The target was competence protein ComFB from Eubacteriales.

Target sequence: MSIKVKNVVEDIVMEVFNEVHPDLDCCTCEQCCSDIVAYALNQMRPKYVSTEKGALFSKTTAAFDSSYKMEVIKVIAEGARVVKENPRH

Starting nanobody (VHH), numbered sequentially along the chain: QVQLQESGGGLVQPGGSLRLSCAASGRTVSDDLTSWFRQAPGKEREFVAVAYFSVRLRFYADSVQGRFTVSRDDAKNTVYLQMNSLKPEDTAVYYCAIDERPRPGPEFDYWGQGTQVTVSA

Predicted starting complex, target first:
Amino acid sequence: MSIKVKNVVEDIVMEVFNEVHPDLDCCTCEQCCSDIVAYALNQMRPKYVSTEKGALFSKTTAAFDSSYKMEVIKVIAEGARVVKENPRH
Amino acid sequence: QVQLQESGGGLVQPGGSLRLSCAASGRTVSDDLTSWFRQAPGKEREFVAVAYFSVRLRFYADSVQGRFTVSRDDAKNTVYLQMNSLKPEDTAVYYCAIDERPRPGPEFDYWGQGTQVTVSA
């Protein structure tokens, strides 16, 4: 038996993070970037899907939803602030 | 107590440029998440640009990417939206908004009154 589900919010948050990441003024090593993304994901309501069509639909819908996109940006911004104020390095 | 006032709107020809200003009183905007929104008649308010300057986070709507730039002048406690290569589709009332500390949800703590931008031949 093989049960497959995916939280599409991970892909959405990663996509937005990658757009803002090059210019961030905080530690951007692999672990600190992971800390930012993990922080953001823990602030978001998960969206689980079980098909490729459901994943594509969810990601496309999020790409055109300004309120949702702003929510994603806000949690990434907060994560970056936390990492900047609490550097591992 | 906190007040935001947009300025710099006006009438411009397609391909032209404008710089909008969002002047704040009652708090320092450099510590806040600042966003620009716009609303055309009969349409929903849409996101244009956001900046969280303390970590140099900037994000732009796809429709303005490469044409609009957010910046600030800390001495004047003012955030700017530089709009280049303007199109008729950019015609709208533009609003600035700030969130004192980024937090979950689409809400912003303070909004300005708006400034009209009209792009027409």

All structures and binding effects described here were computed, and confirming them would take experiments.

The first step, Tyr52Met in the binder's CDR2, was predicted to improve binding. Like the tyrosine, the methionine lay against the target's helical residues Ala77 and Arg81. Around it, binder Asp31 gained a backbone hydrogen bond to Arg81 and binder Asp62 no longer sat near the like-charged target Glu19, although binder Arg56 lost its hydrogen bond to the backbone of target Asp23. A slimmer, flexible side chain may have let the neighboring loops settle more comfortably. This design became the template.

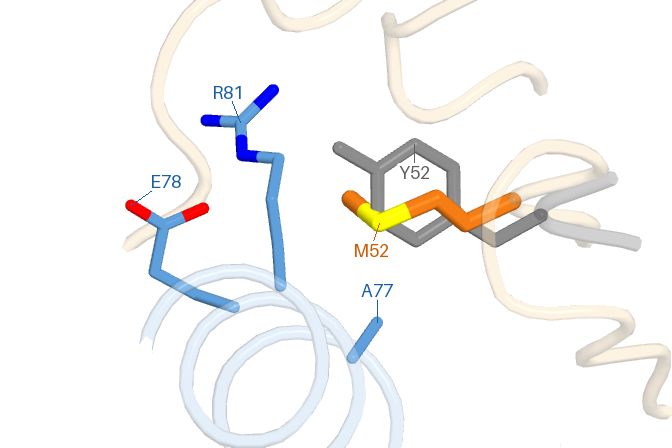
Tyr52Met with target Ala77, Glu78 and Arg81, showing the old side chain in gray, the new one in orange and target residues in blue. In every panel, a dashed line is a polar contact in that particular model; only those that persist from model to model count as bonds in the text.

Val50Trp, also in CDR2, was predicted to impair binding severely. The valine had rested against target Ile73, whereas the tryptophan variant could not be placed reliably on the target, leaving no new contacts to inspect. The likeliest reading is that the large indole ring did not fit a space suited to valine. The template kept Val50.

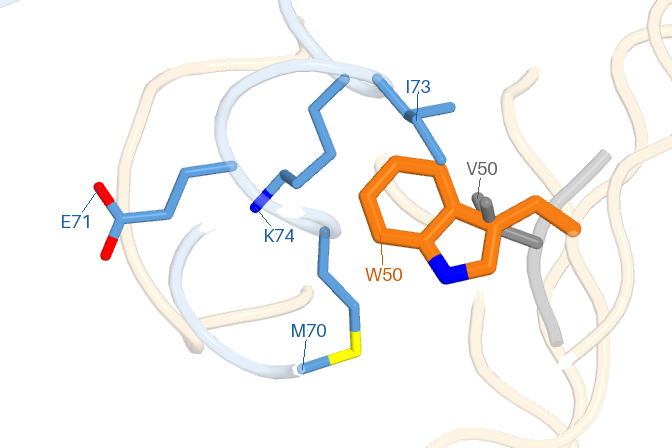
Val50Trp with target Met70, Glu71, Ile73 and Lys74.

In CDR3, the swap Pro104Ala was predicted to improve binding. Proline had sat against target Gln43 and Val75, while alanine only grazed these residues and Met44. Binder Arg56 also lost a contact with target Asp23, so the contacts did not explain the gain. Because proline restricts the backbone, its removal may have allowed a more favorable loop shape. Ala104 joined Met52 in the template.

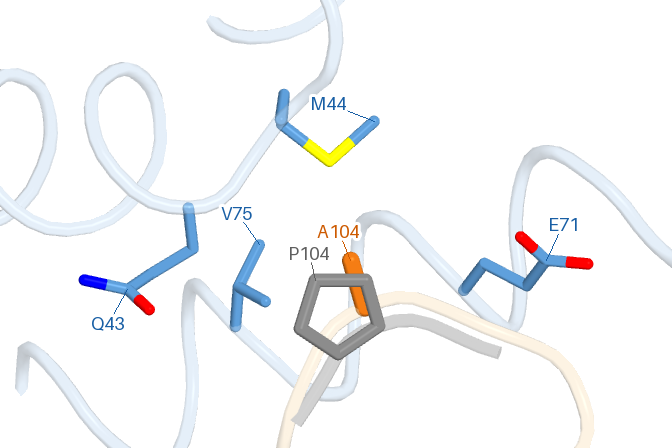
Pro104Ala beside target Gln43, Met44, Glu71 and Val75.

One position along, Gly105Tyr was predicted to impair binding. Glycine had made backbone hydrogen bonds to target Glu71 and Lys74, and tyrosine kept only the bond to Lys74. Binder Arg103 also lost its backbone bond to that lysine, and new contacts such as binder Pro106 with Glu71 did not compensate. Glycine can adopt backbone angles that other residues strain to reach, which this stretch of CDR3 may have required. The swap was dropped.

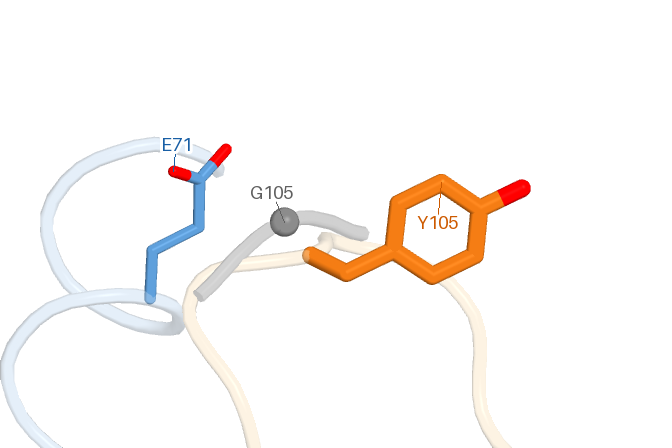
Gly105Tyr with target Glu71.

The next step, Leu57Ile in CDR2, was predicted to improve binding. Isoleucine preserved the leucine's contacts with target Val20, Leu24 and Ala77 and also reached Ile73. Elsewhere, binder Val50 and Phe59 gained contact with target Met70 and binder Asp62 formed a backbone hydrogen bond to target Ser66, while binder Val55 lost touch with target Lys84. Since leucine and isoleucine are equal in size, branching nearer the backbone probably gave a better match to this hydrophobic patch. Ile57 was carried forward.

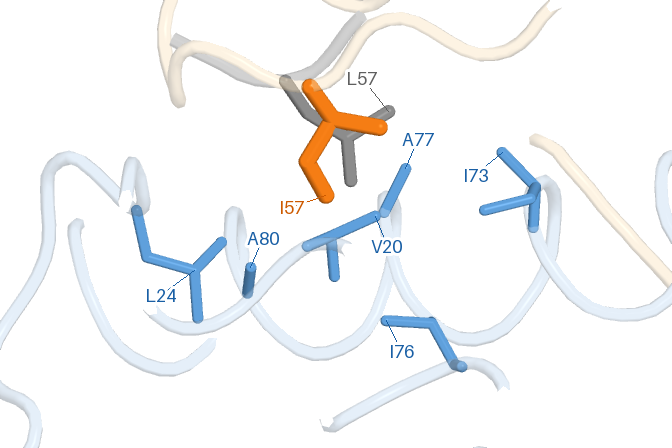
Leu57Ile among target Val20, Leu24, Ile73, Ile76, Ala77 and Ala80.

With Arg101Ser in CDR3, predicted binding stayed about the same. Arginine had formed a salt bridge with target Glu78 but had also placed its positive charge near target Arg81. Serine merely brushed Arg81. Removing an attraction and a repulsion together may have left the balance where it was, and the template retained Arg101.

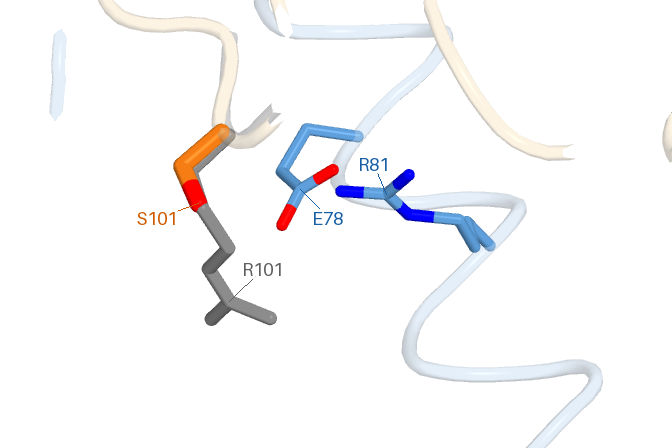
Arg101Ser with target Glu78 and Arg81.

At the adjacent CDR3 position, Pro102His was predicted to impair binding. Proline had nestled against target Lys74 and Glu78. Histidine kept the Glu78 contact and added a hydrogen bond to it, but no longer touched Lys74, and binder Asp31 and Glu100 lost their backbone hydrogen bonds to target Arg81. The new bond apparently came at the expense of an arrangement that proline had supported. Pro102 stayed.

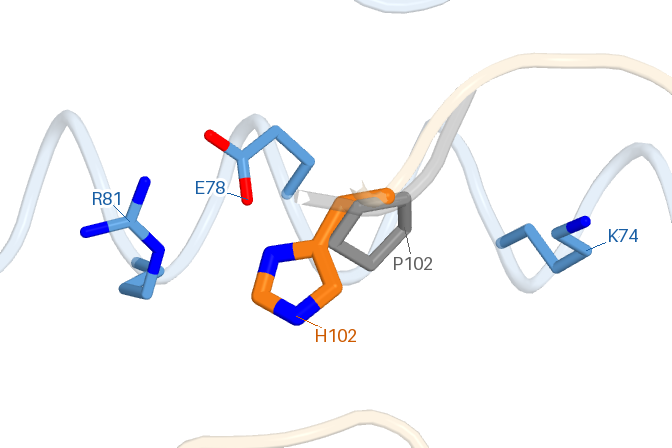
Pro102His alongside target Lys74, Glu78 and Arg81.

Ala104Asn, a return to an earlier CDR3 site, was predicted to leave binding essentially unchanged. Where alanine had skimmed target Gln43, Met44 and Val75, asparagine made firmer contact with Met44. That contact brought no evident benefit, suggesting that the side chain here contributed little. The template kept its alanine.

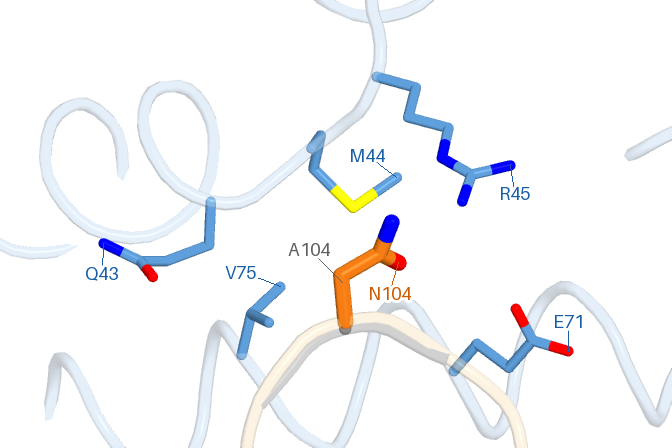
Ala104Asn with target Gln43, Met44, Arg45, Glu71 and Val75.

The CDR2 swap Phe59Trp made no appreciable difference to predicted binding. Phenylalanine had lain across target Lys69, Met70 and Ile73. Tryptophan held on to Lys69 and Ile73 and formed a hydrogen bond to target Glu19, but gave up Met70, and the backbone bond between binder Asp62 and target Ser66 disappeared. Gains and losses seemed to cancel, so either aromatic ring was tolerated. Phe59 remained in place.

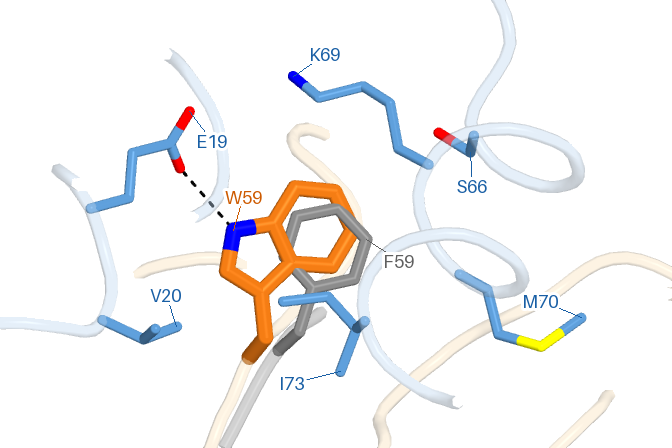
Phe59Trp among target Glu19, Val20, Ser66, Lys69, Met70 and Ile73.

Val55Met followed in the same loop and was predicted to impair binding. Methionine kept the valine's main-chain hydrogen bond with target Asp25 and its contacts with Ala80 and Arg81, and extended to target Cys26 and Lys84. However, hydrogen bonds from binder Ser54 to Lys84 and from binder Arg56 to target Asp23 were lost, as was the contact of binder Ile57 with target Val20. The longer side chain probably nudged its neighbors out of position. It was not adopted.

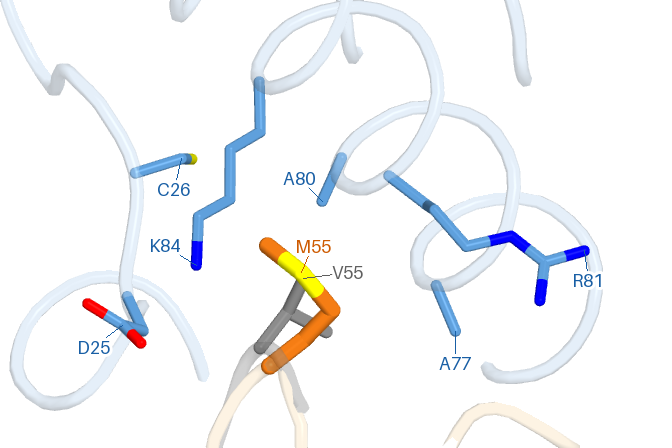
Val55Met with target Asp25, Cys26, Ala77, Ala80, Arg81 and Lys84.

Reversing a CDR3 charge through Glu107Arg was predicted to have little effect on binding. Both residues made a backbone hydrogen bond to target Lys74, and nothing changed elsewhere. An interaction made through the main chain can survive a very different side chain, which likely accounted for the tolerance. The template continued with Glu107.

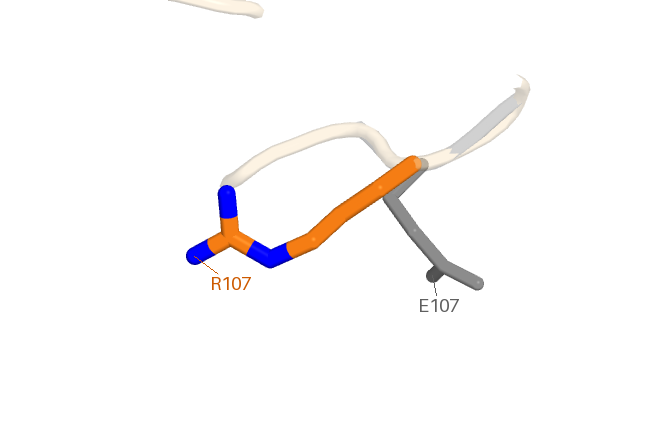
Glu107Arg, with no target residue near enough to be drawn.

Back in CDR2, Val55Trp was predicted to impair binding greatly. Tryptophan touched target Asp25, Ala80 and Arg81, but the backbone-to-backbone hydrogen bond that valine had made with Asp25 was gone. Binder Ser54 lost its bond to target Lys84, and binder Val50 and Met52 lost contact with target Ile73 and Arg81, respectively. Taken with the methionine result, this suggested a site with limited room, where the penalty grew with bulk. Val55 was retained.

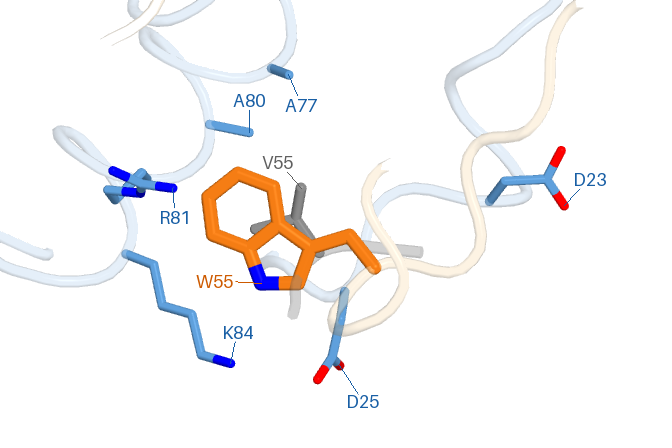
Val55Trp with target Asp23, Asp25, Ala77, Ala80, Arg81 and Lys84.

The CDR3 step Pro102Arg was predicted to impair binding. Arginine formed a salt bridge with target Glu78, but surrendered the proline's contact with target Lys74 and came close to the positively charged target Arg81. As with histidine, binder Asp31 and Glu100 lost their backbone bonds to Arg81. That shared pattern pointed to the loss of proline's compact, rigid ring as the common cause, with repulsion perhaps adding to it here. The template was left as it was.

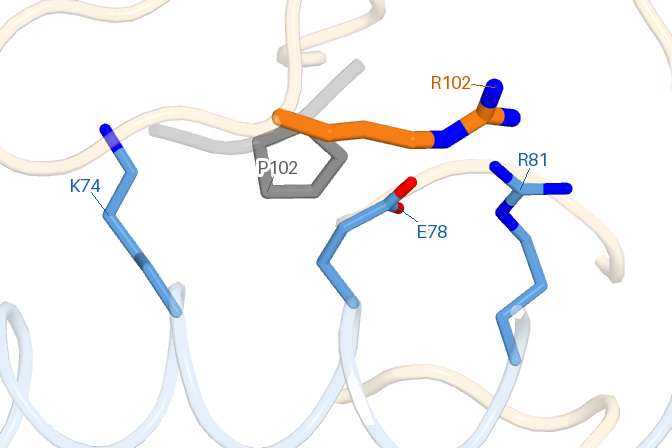
Pro102Arg alongside target Lys74, Glu78 and Arg81.

Further along CDR3, Phe108Asp was predicted to impair binding sharply. The phenyl ring had leaned on target Met70 and Lys74, and with aspartate no dependable bound arrangement emerged. A negative charge might seem a natural partner for lysine, but much of a lysine side chain is hydrocarbon. Replacing a broad nonpolar surface with a short, charged group probably removed important packing. The swap was discarded.

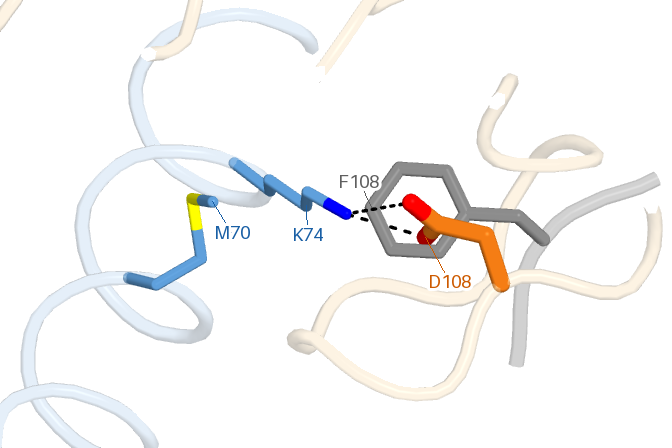
Phe108Asp with target Met70 and Lys74.

Gly105Tyr was then tried on the template that now carried Ile57, and it was again predicted to impair binding. As before, the CDR3 residue kept its backbone hydrogen bond to target Lys74 and lost the one to Glu71. The wider changes differed: binder Val50 and Phe59 parted from target Met70, and binder Asp62 from target Ser66. The recurring loss at Glu71 supported the idea that glycine's backbone geometry mattered, and Gly105 stayed.

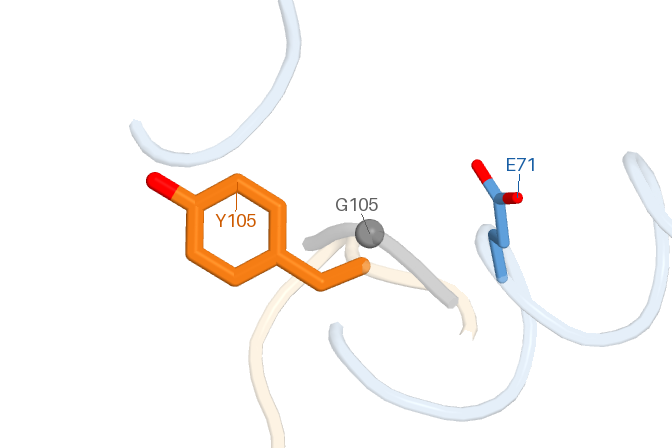
Gly105Tyr beside target Glu71.

For Ala104Ile in CDR3, the prediction was binding much like the template's. Isoleucine settled against target Met44, Glu71 and Val75, in a region that alanine had hardly reached, while binder Asp62 lost its backbone bond to target Ser66. With alanine, asparagine and isoleucine all faring alike, the earlier gain here seemed to come from removing proline more than from any particular replacement. Ala104 was kept.

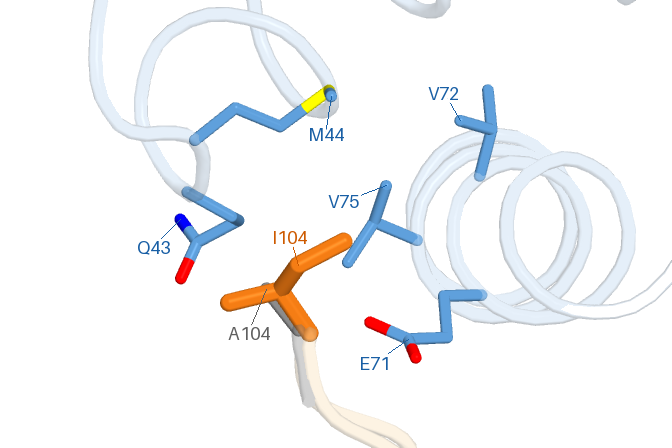
Ala104Ile among target Gln43, Met44, Glu71, Val72 and Val75.

Phe108Leu, in the same loop, was predicted to impair binding by a wide margin. Leucine still touched target Met70 and Lys74, so its own contacts did not explain the size of the drop. Elsewhere, binder Arg56 lost its salt bridge with target Asp25, binder Phe59 its contact with Met70, and binder Asp62 its bond to target Ser66. Since both leucine and aspartate fared so poorly, the ring's size and flat shape may have helped seat the whole nanobody. The template kept Phe108.

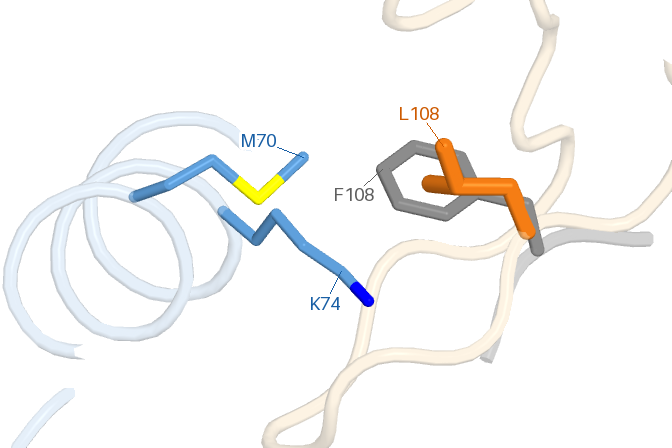
Phe108Leu with target Met70 and Lys74.

The best design overall was Tyr52Met/Leu57Ile/Pro104Ala, a combination predicted to improve binding greatly over the starting nanobody, with a confidently modelled interface.

Final sequence: QVQLQESGGGLVQPGGSLRLSCAASGRTVSDDLTSWFRQAPGKEREFVAVAMFSVRIRFYADSVQGRFTVSRDDAKNTVYLQMNSLKPEDTAVYYCAIDERPRAGPEFDYWGQGTQVTVSA

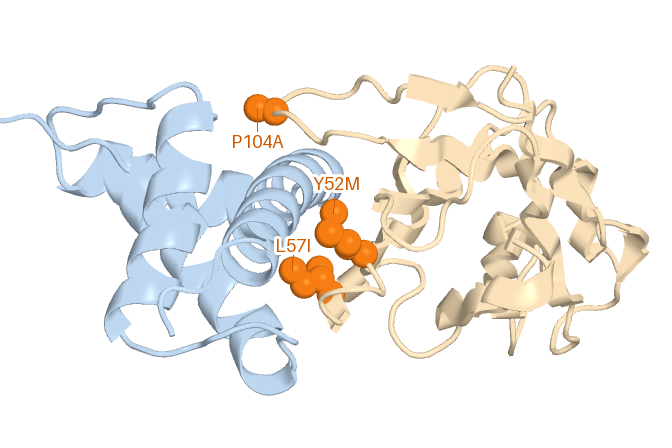
The whole final complex, with the target in pale blue, the binder in pale orange and the side chains that differ from the start as orange spheres.

Taken together, the predictions favored a binder that covered ComFB's helical Met70, Ile73 and Ala77, and nearby Val20 and Leu24, with closely fitted hydrophobic side chains. On the binder, that meant a compact valine at 50, methionine over tyrosine at 52, isoleucine over leucine at 57, an aromatic ring at 59 and phenylalanine at 108. Framework residues Phe37 and Phe47 also met target Met70, though neither was varied.

The favored polar contacts relied heavily on the backbone. In CDR2, a small Val55 paired with the main chain of target Asp25, while binder Arg56 formed a salt bridge with that aspartate. CDR3 held target Lys74 through a salt bridge from Asp99 and backbone hydrogen bonds, and did best with proline at 102, glycine at 105 and a residue other than proline at 104. Binder positions 101 and 107 tolerated the charge changes tried.

The predictions argued against adding bulk at binder positions 50, 55 or 105, removing the ring at 108, or trading Pro102 for a polar partner to target Glu78. Against this target, a new contact was worth little when the surrounding ones were lost in making it.